Side-chain swaps in a nanobody against a Haloarchaeobius helix-turn-helix protein

The target is a helix-turn-helix domain-containing protein from Haloarchaeobius, possibly a single domain of it.

Target sequence: MSNEWDAETLFDVFERADARRILALTSVEELSAQALADRCNTSEATIYRRLDVLQDHDLVVEHDRVDEDGNHFKTYATNLDEVCFQLRDGGFTIDVTYRRDLVDEGL

Starting nanobody, numbered sequentially along the chain: QVQLVESGGGLVQAGGTLKLSCAASGSLSSLNVLAWYRQAPGKQRELVASIDDDDDTEYADSVKGRFTISKDNAENTLYLRMNSLKPEDTAVYYCKAIRIRGGNKDSYWGQGTQVTVSS

Predicted complex (target, then binder):
């Protein structure tokens, strides 16, 4: 898995304040899209737009949960650990470090 | 299950216009978010534009003012009108749909259509 990102991708993903807020909120607890919409004072459709992009870049992970009534729903947690922006060899490089849960991702 | 089929791609000179279409096998009104993505050779796939079921639109900064996303629920078709095309817009363009059901989301992708902008 490559951790190197191009700069245009980084800026496109991180330019939106609610995308950054989602990452921050889900870094300390698992949250549903509904809970994120409430916390961000926005619609669920907007939250799913942000989550879709974040998931496409492996920045959030999705978990299946079941509520007290037996209803299935999804929660989200950040997979982003660190973004390093470096000037090396006459160019900028961006390295993204991912969190890993205790279960190997290949299983 | 929703099938998405893109069309309208092709070769165009810089400064030109193209209109992409994405035909859905089901009703567009049942889909909560519709989007266009693109992927240029050697680059990561990027969001170009999206529209939700309240007709709220969003665009990548690189295409704002040049591209317009729209949908026609009667025709079950999503559109991307691309004006003032640049060689940097050369990519495979993908249609994507998101359906939200009871706290779950399902994503559907089209197969892609090639857009090539010559200088």
């Amino acid at each position: 898995m490559s951790n190197e990102w191009d700069a245009e991708t980084l800026f496109d993903v991180f330019e939106r304040a609610d995308a950054r807020r989602i990452l921050a909120l889900t870094s300390v607890e698992e949250l549903s899209a509904q809970a994120l919409a409430d916390r961000c004072n926005t619609s669920e459709a907007t939250i799913y737009r942000r989550l879709d992009v974040l998931q496409d870049h492996d920045l959030v992970v999705e978990h299946d949960r079941v509520d007290e009534d037996g209803n299935h729903f999804k929660t989200y947690a950040t997979n982003l650990d660190e973004v390093c922006f470096q000037l090396r060899d006459g160019g900028f490089t961006i390295d993204v470090t991912y969190r890993r849960d205790l279960v190997d991702e290949g299983l | 299950q929703v099938q998405l089929v893109e069309s309208g791609g092709g070769l165009v000179q810089a400064g030109g216009t193209l209109k992409l279409s994405c035909a859905a096998s089901g009703s567009l009104s049942s889909l909560n978010v519709l989007a266009w993505y693109r992927q240029a050779p050697g680059k990561q796939r990027e969001l170009v534009a999206s529209i939700d079921d309240d007709d709220d639109t969003e665009y990548a900064d690189s295409v704002k003012g040049r591209f317009t996303i729209s949908k026609d629920n009667a025709e079950n078709t999503l559109y991307l009108r691309m004006n003032s095309l640049k060689p940097e817009d050369t990519a495979v363009y993908y249609c994507k749909a998101i359906r939200i059901r009871g706290g779950n989301k399902d994503s559907y992708w089209g197969q892609g259509t090639q857009v090539t902008v010559s200088s």

All structures and outcomes here come from computation, not from experiment.

Basically, p.Asp56Gln leaves predicted binding where it is. The binder's Asp56, in CDR2, has a salt bridge and a backbone hydrogen bond to target Arg49. Neutral glutamine keeps only the hydrogen bond, so this particular charge appears dispensable. The starting design remains the running best.

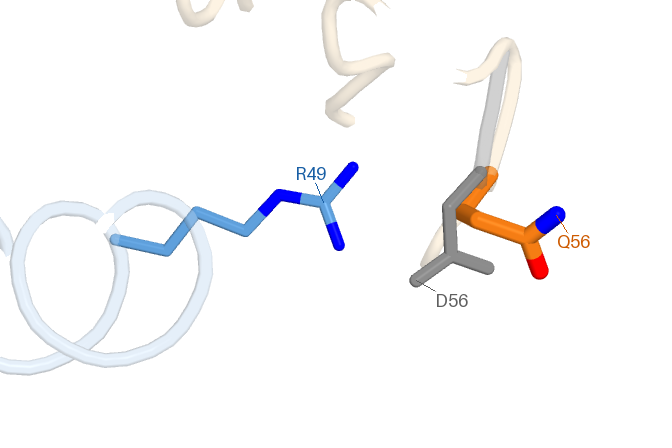
Close-up of p.Asp56Gln beside target Arg49, with the old side chain gray, the new one orange and target residues blue. Only one of the repeated predictions is pictured each time, with dashes for its possible hydrogen bonds; the text follows the consensus of the predictions, so the two can differ.

Computationally, the binder carrying p.Ser50Asp binds comparably to the running best. In CDR2, a hydrogen bond to target Arg49 becomes a salt bridge. That arginine already pairs with the binder's Asp52, Asp56 and Glu58, so another carboxylate probably has little to add. Ser50 stays.

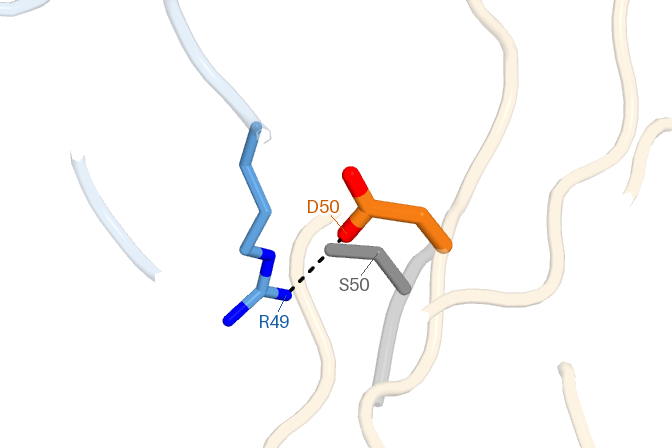
Close-up of p.Ser50Asp with target Arg49.

A quick pass on p.Ile100Arg suggests that it badly hurts predicted binding. The binder's Ile100, in CDR3, rests against target Tyr48, whereas the arginine variant cannot be placed reliably on the target. A long, charged side chain is plausibly a poor substitute for compact hydrocarbon against an aromatic ring. The swap is dropped.

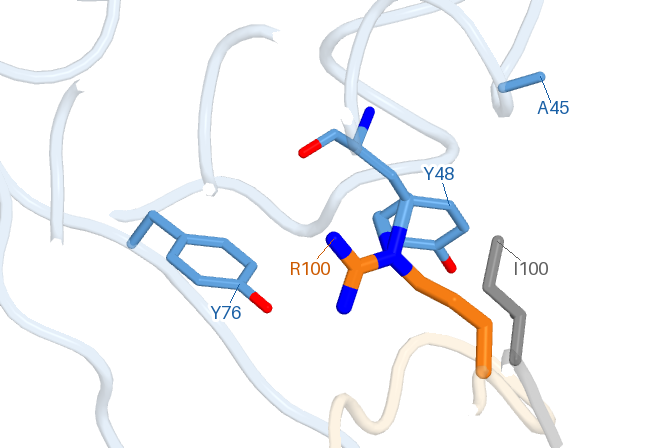
Close-up of p.Ile100Arg with target Ala45, Tyr48 and Tyr76.

All told, the p.Ile100Lys variant is predicted to bind the target more weakly. The penalty is smaller than for arginine, but again no trustworthy complex emerges. Both results suggest that the surface at target Tyr48 prefers a nonpolar partner to a flexible cation, and Ile100 is kept.

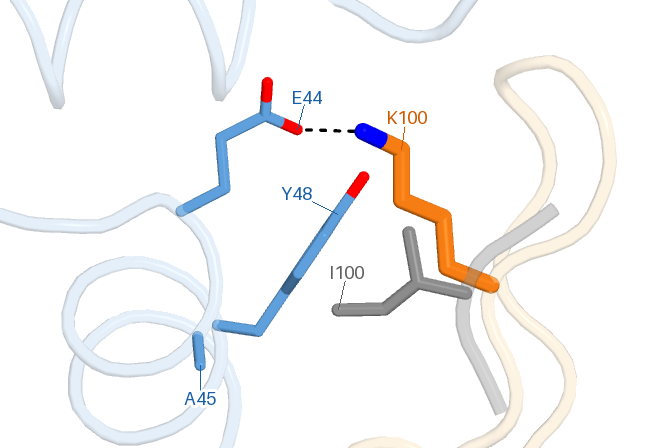
Close-up of p.Ile100Lys with target Glu44, Ala45 and Tyr48.

For the binder carrying p.Val33Ile, predicted association with the target is favored over the running best. Valine at this CDR1 position packs against target Arg49. Isoleucine, one carbon larger and still beta-branched, keeps that contact and also reaches target Tyr48, probably filling spare room along the helix. This variant becomes the running best.

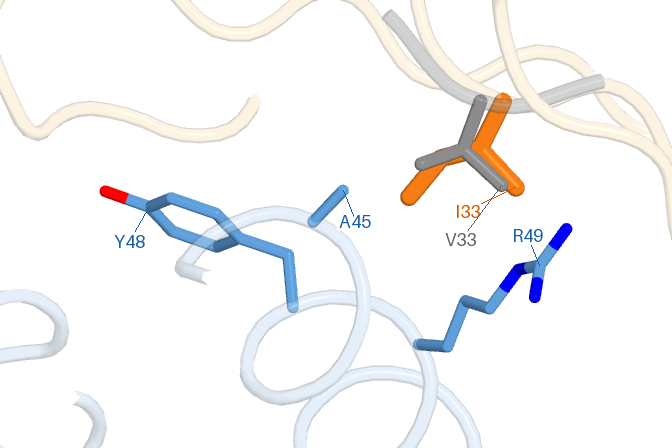
Close-up of p.Val33Ile with target Ala45, Tyr48 and Arg49.

Under p.Asn104Asp, the modelled affinity moves upward. Asparagine in CDR3 simply lies against target Lys74, while the similarly shaped aspartate forms a salt bridge with it and touches target His72. The binder's Gly103 also gains a backbone-to-backbone hydrogen bond with that lysine, and its Tyr37 packs against target Asp56.

There are costs: the new charge sits near target Asp64, binder Glu46 approaches target Glu8, and binder Lys105 loses a salt bridge to target Asp52. The new bonds to Lys74 seem to outweigh them, and Asp104 joins Ile33 in the running best.

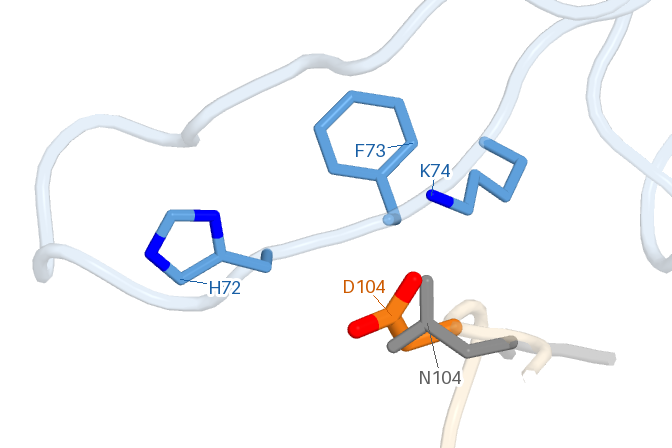
Close-up of p.Asn104Asp with target His72, Phe73 and Lys74.

Basically, p.Ile98Val pushes predicted binding sharply downward. The binder's Ile98, in CDR3, packs against target Asp52, which the shorter valine hardly reaches. Binder Lys105 also loses contact with target Tyr76. Removing a single carbon may leave a gap that loosens the loop, so Ile98 stays.

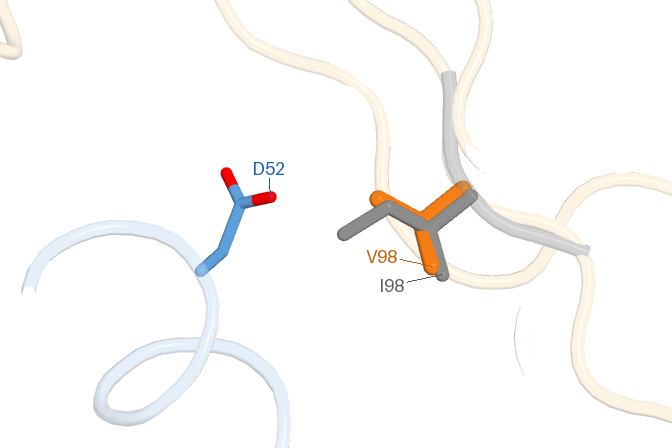
Close-up of p.Ile98Val with target Asp52.

Computationally, the binder carrying p.Glu58Asn compares very unfavorably with the running best. Glu58, in CDR2, lies against target Arg49 and forms salt bridges with both Arg49 and Arg50. Asparagine is shorter and neutral, and the variant has no dependable binding pose. Losing a charge that serves two arginines is the likely cause, and the swap is discarded.

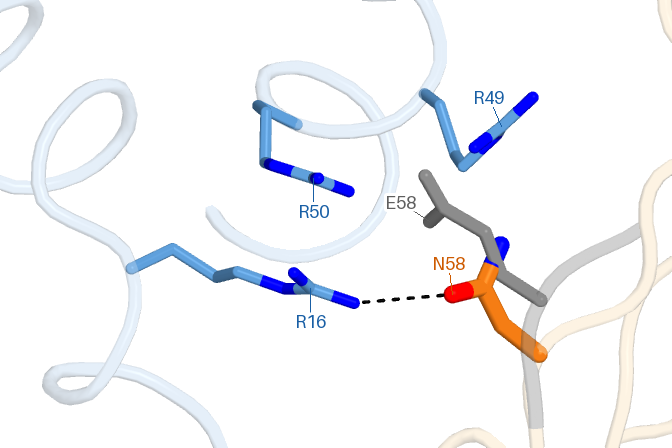
Close-up of p.Glu58Asn with target Arg16, Arg49 and Arg50.

A first look at p.Asp56Trp points to much weaker predicted binding. Tryptophan retains the backbone hydrogen bond to target Arg49 and adds packing against it. Elsewhere, binder Tyr37 parts from target Asp56, and binder Asp104 from target His72, although the like-charge approach of binder Glu46 to target Glu8 disappears too. The bulky ring may shift how the whole binder sits. It is not carried forward.

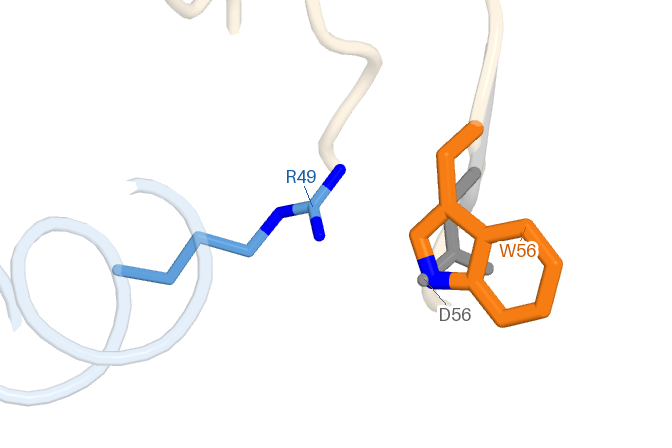
Close-up of p.Asp56Trp with target Arg49.

All told, the p.Gly103Val variant is expected to bind far more weakly. In the running best, this CDR3 glycine hydrogen-bonds to the backbone of target Lys74, on a strand. With valine, the complex cannot be modelled with confidence. A branched side chain may crowd that close approach or restrict a bend that glycine allows. Gly103 stays.

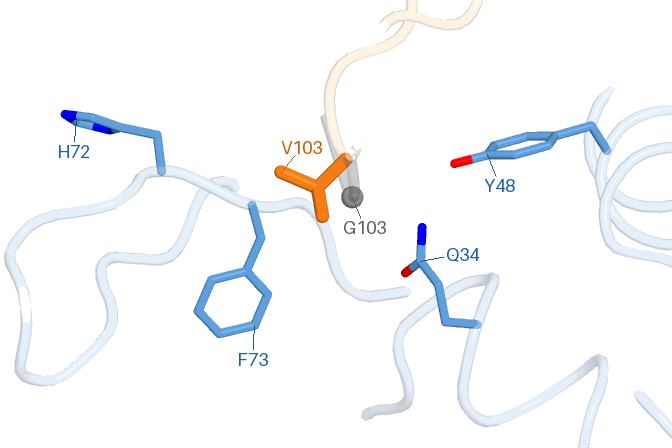
Close-up of p.Gly103Val with target Gln34, Tyr48, His72 and Phe73.

For the binder carrying p.Glu58Tyr, predicted association is strongly disfavored relative to the running best. Tyrosine could in principle stack against an arginine, but it cannot replace the salt bridges to target Arg49 and Arg50, and no convincing pose is found. Together with the asparagine result, this suggests that the negative charge matters, and Glu58 is retained.

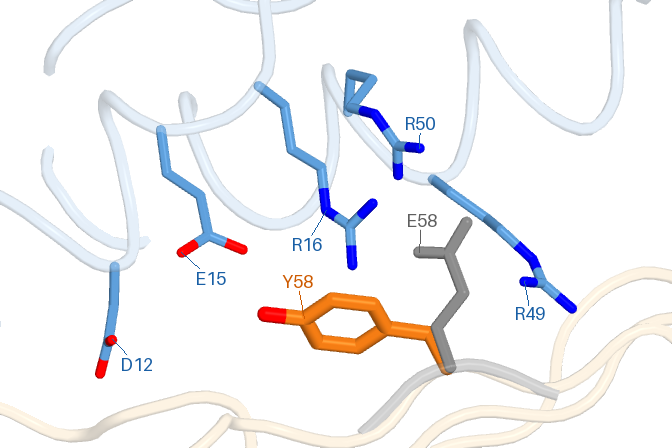
Close-up of p.Glu58Tyr, laid onto the earlier design's pose, with target Asp12, Glu15, Arg16, Arg49 and Arg50.

Under p.Asp52Trp, the computed affinity falls steeply. The binder's Asp52, in CDR2, both packs against target Arg49 and pairs with its charge. The tryptophan variant has no reliable placement. Because the swap removes a charge and adds considerable bulk, either could be responsible. The aspartate stays.

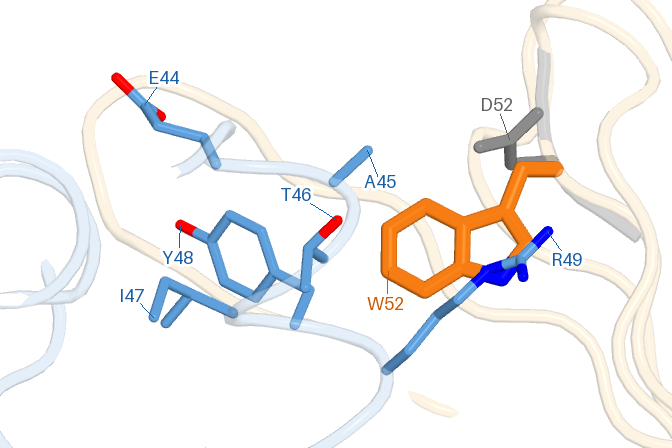
Close-up of p.Asp52Trp, laid onto the earlier design's pose, with target residues Glu44 through Arg49.

Basically, p.Gly103Ala pushes predicted binding downward, though less than valine does. Alanine touches target Phe73 but gives up the backbone hydrogen bond to target Lys74. The neighboring binder Asp104 moves away from target His72 and Asp64. Even a methyl group seems enough to displace the loop, so glycine is kept.

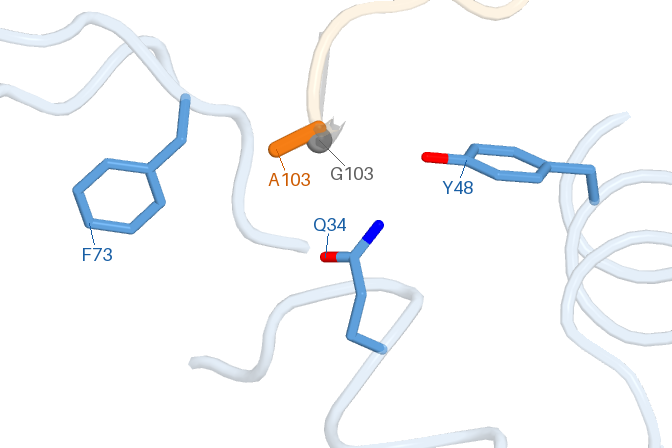
Close-up of p.Gly103Ala with target Gln34, Tyr48 and Phe73.

In the computed comparison, the binder carrying p.Asp104Tyr falls far below the running best. The ring packs against target His72, Phe73 and Lys74, and binder Ile33 reaches target Ala45, but the salt bridge to Lys74 is gone. Binder Lys105 also loses its salt bridge to target Glu62 and its packing on Tyr76, while binder Tyr37 leaves target Asp56. Broader packing apparently cannot repay these losses, and Asp104 remains.

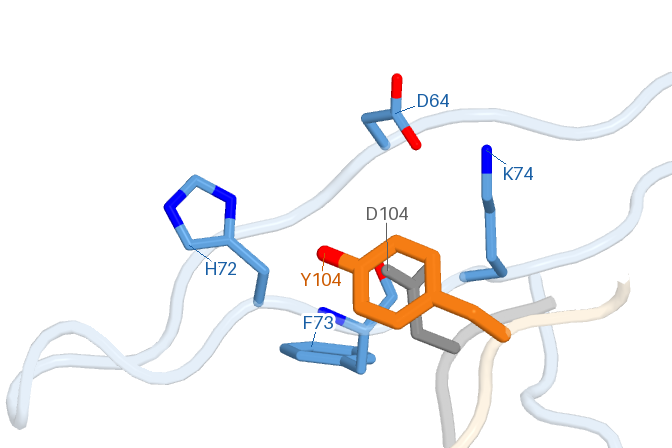
Close-up of p.Asp104Tyr with target Asp64, His72, Phe73 and Lys74.

On a quick pass, p.Gly102Pro seems to help predicted binding. This CDR3 glycine only grazes target Tyr48, and proline has no consistent target contact, so direct contacts do not explain the gain. Proline restricts the backbone and may hold the loop in a useful shape.

Elsewhere, binder Ser50 gains hydrogen bonds to target Arg49, one involving backbone, and binder Glu58 packs against target Arg16. Binder Asp104 leaves the like charge of target Asp64 and its contact with His72, and binder Lys105 leaves target Tyr76. Pro102 enters the running best alongside Ile33 and Asp104.

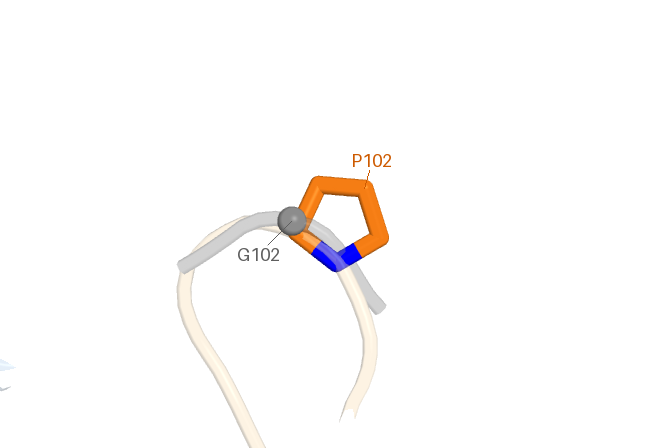
Close-up of p.Gly102Pro, with no target residue near enough to be drawn.

All told, the p.Asp56Tyr variant binds more weakly in the prediction. Tyrosine keeps the backbone hydrogen bond to target Arg49 but trades the salt bridge for packing, and binder Ser50 loses its backbone hydrogen bond to the same arginine. Since neutral glutamine is tolerated here and tryptophan is not, aromatic bulk is a likelier cause than lost charge. The binder keeps Asp56.

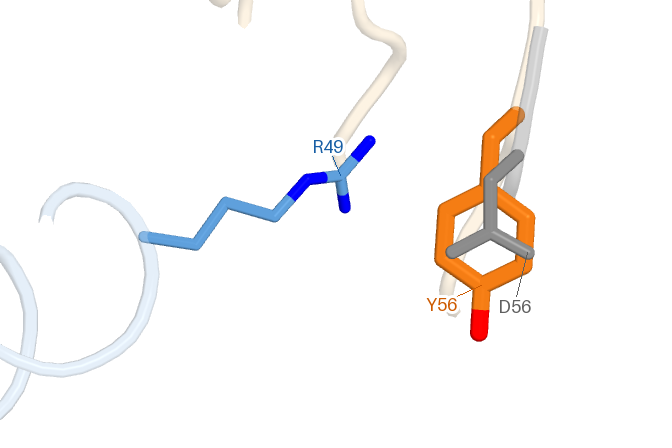
Close-up of p.Asp56Tyr with target Arg49.

For the binder carrying p.Ser50Asn, modelled association is on par with the running best. Asparagine still hydrogen-bonds to target Arg49, though the backbone bond is lost. In the framework, binder Lys43 gains a salt bridge to target Asp6, and binder Gln44 packs against target His57. These changes may roughly cancel, and Ser50 stays.

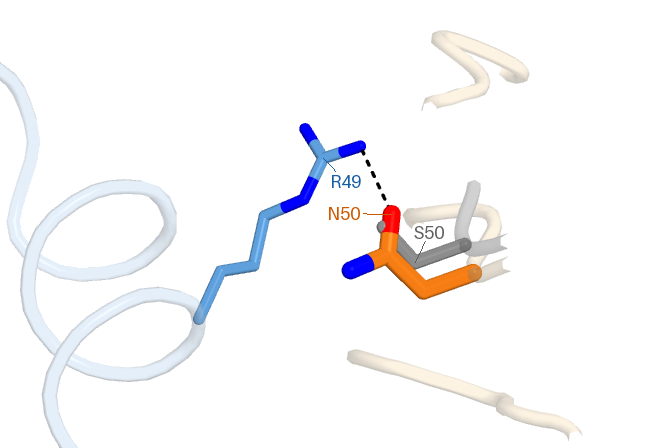
Close-up of p.Ser50Asn with target Arg49.

The best design overall carries p.Val33Ile/p.Asn104Asp/p.Gly102Pro. Its interface is modelled with confidence, and it is predicted to bind far better than the starting nanobody.

Final sequence: QVQLVESGGGLVQAGGTLKLSCAASGSLSSLNILAWYRQAPGKQRELVASIDDDDDTEYADSVKGRFTISKDNAENTLYLRMNSLKPEDTAVYYCKAIRIRPGDKDSYWGQGTQVTVSS

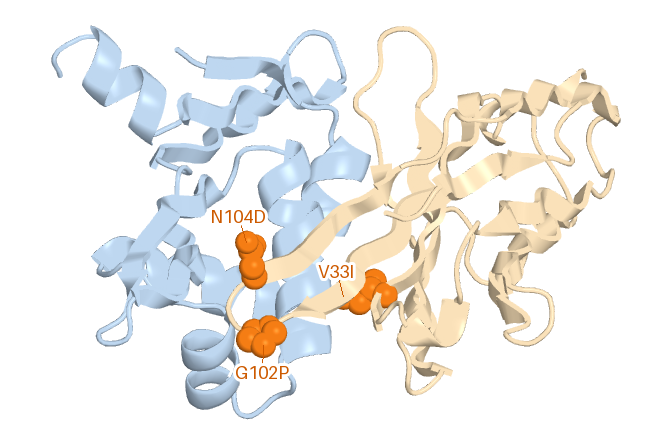
The whole final complex, with the target pale blue, the binder pale orange and the side chains that differ from the start as orange spheres.

What the predictions favor against this target is a close fit to the helix bearing its Tyr48, Arg49 and Asp52. Isoleucine suits binder positions 33 and 100, against target Ala45 and Tyr48, and position 98, against target Asp52. Valine appears too short at 33 and 98, and positive charge is disfavored at 100.

The target's basic residues call for well-placed acids: binder Glu58 for Arg16, Arg49 and Arg50, binder Asp52 for Arg49, and binder Asp104 for Lys74. Binder position 50 accepts serine, aspartate or asparagine, and position 56 accepts aspartate or glutamine. In CDR3, the predictions favor proline at 102 beside glycine at 103, whose backbone meets target Lys74. Binder Tyr37 and Lys96 also engage target Asp52, and binder Arg45 pairs with target Asp56, but these positions are untested.

The predictions argue against adding a side chain at binder position 103, removing the charge at 58, and placing aromatic rings at 52, 56, 58 or 104, even where a ring adds packing.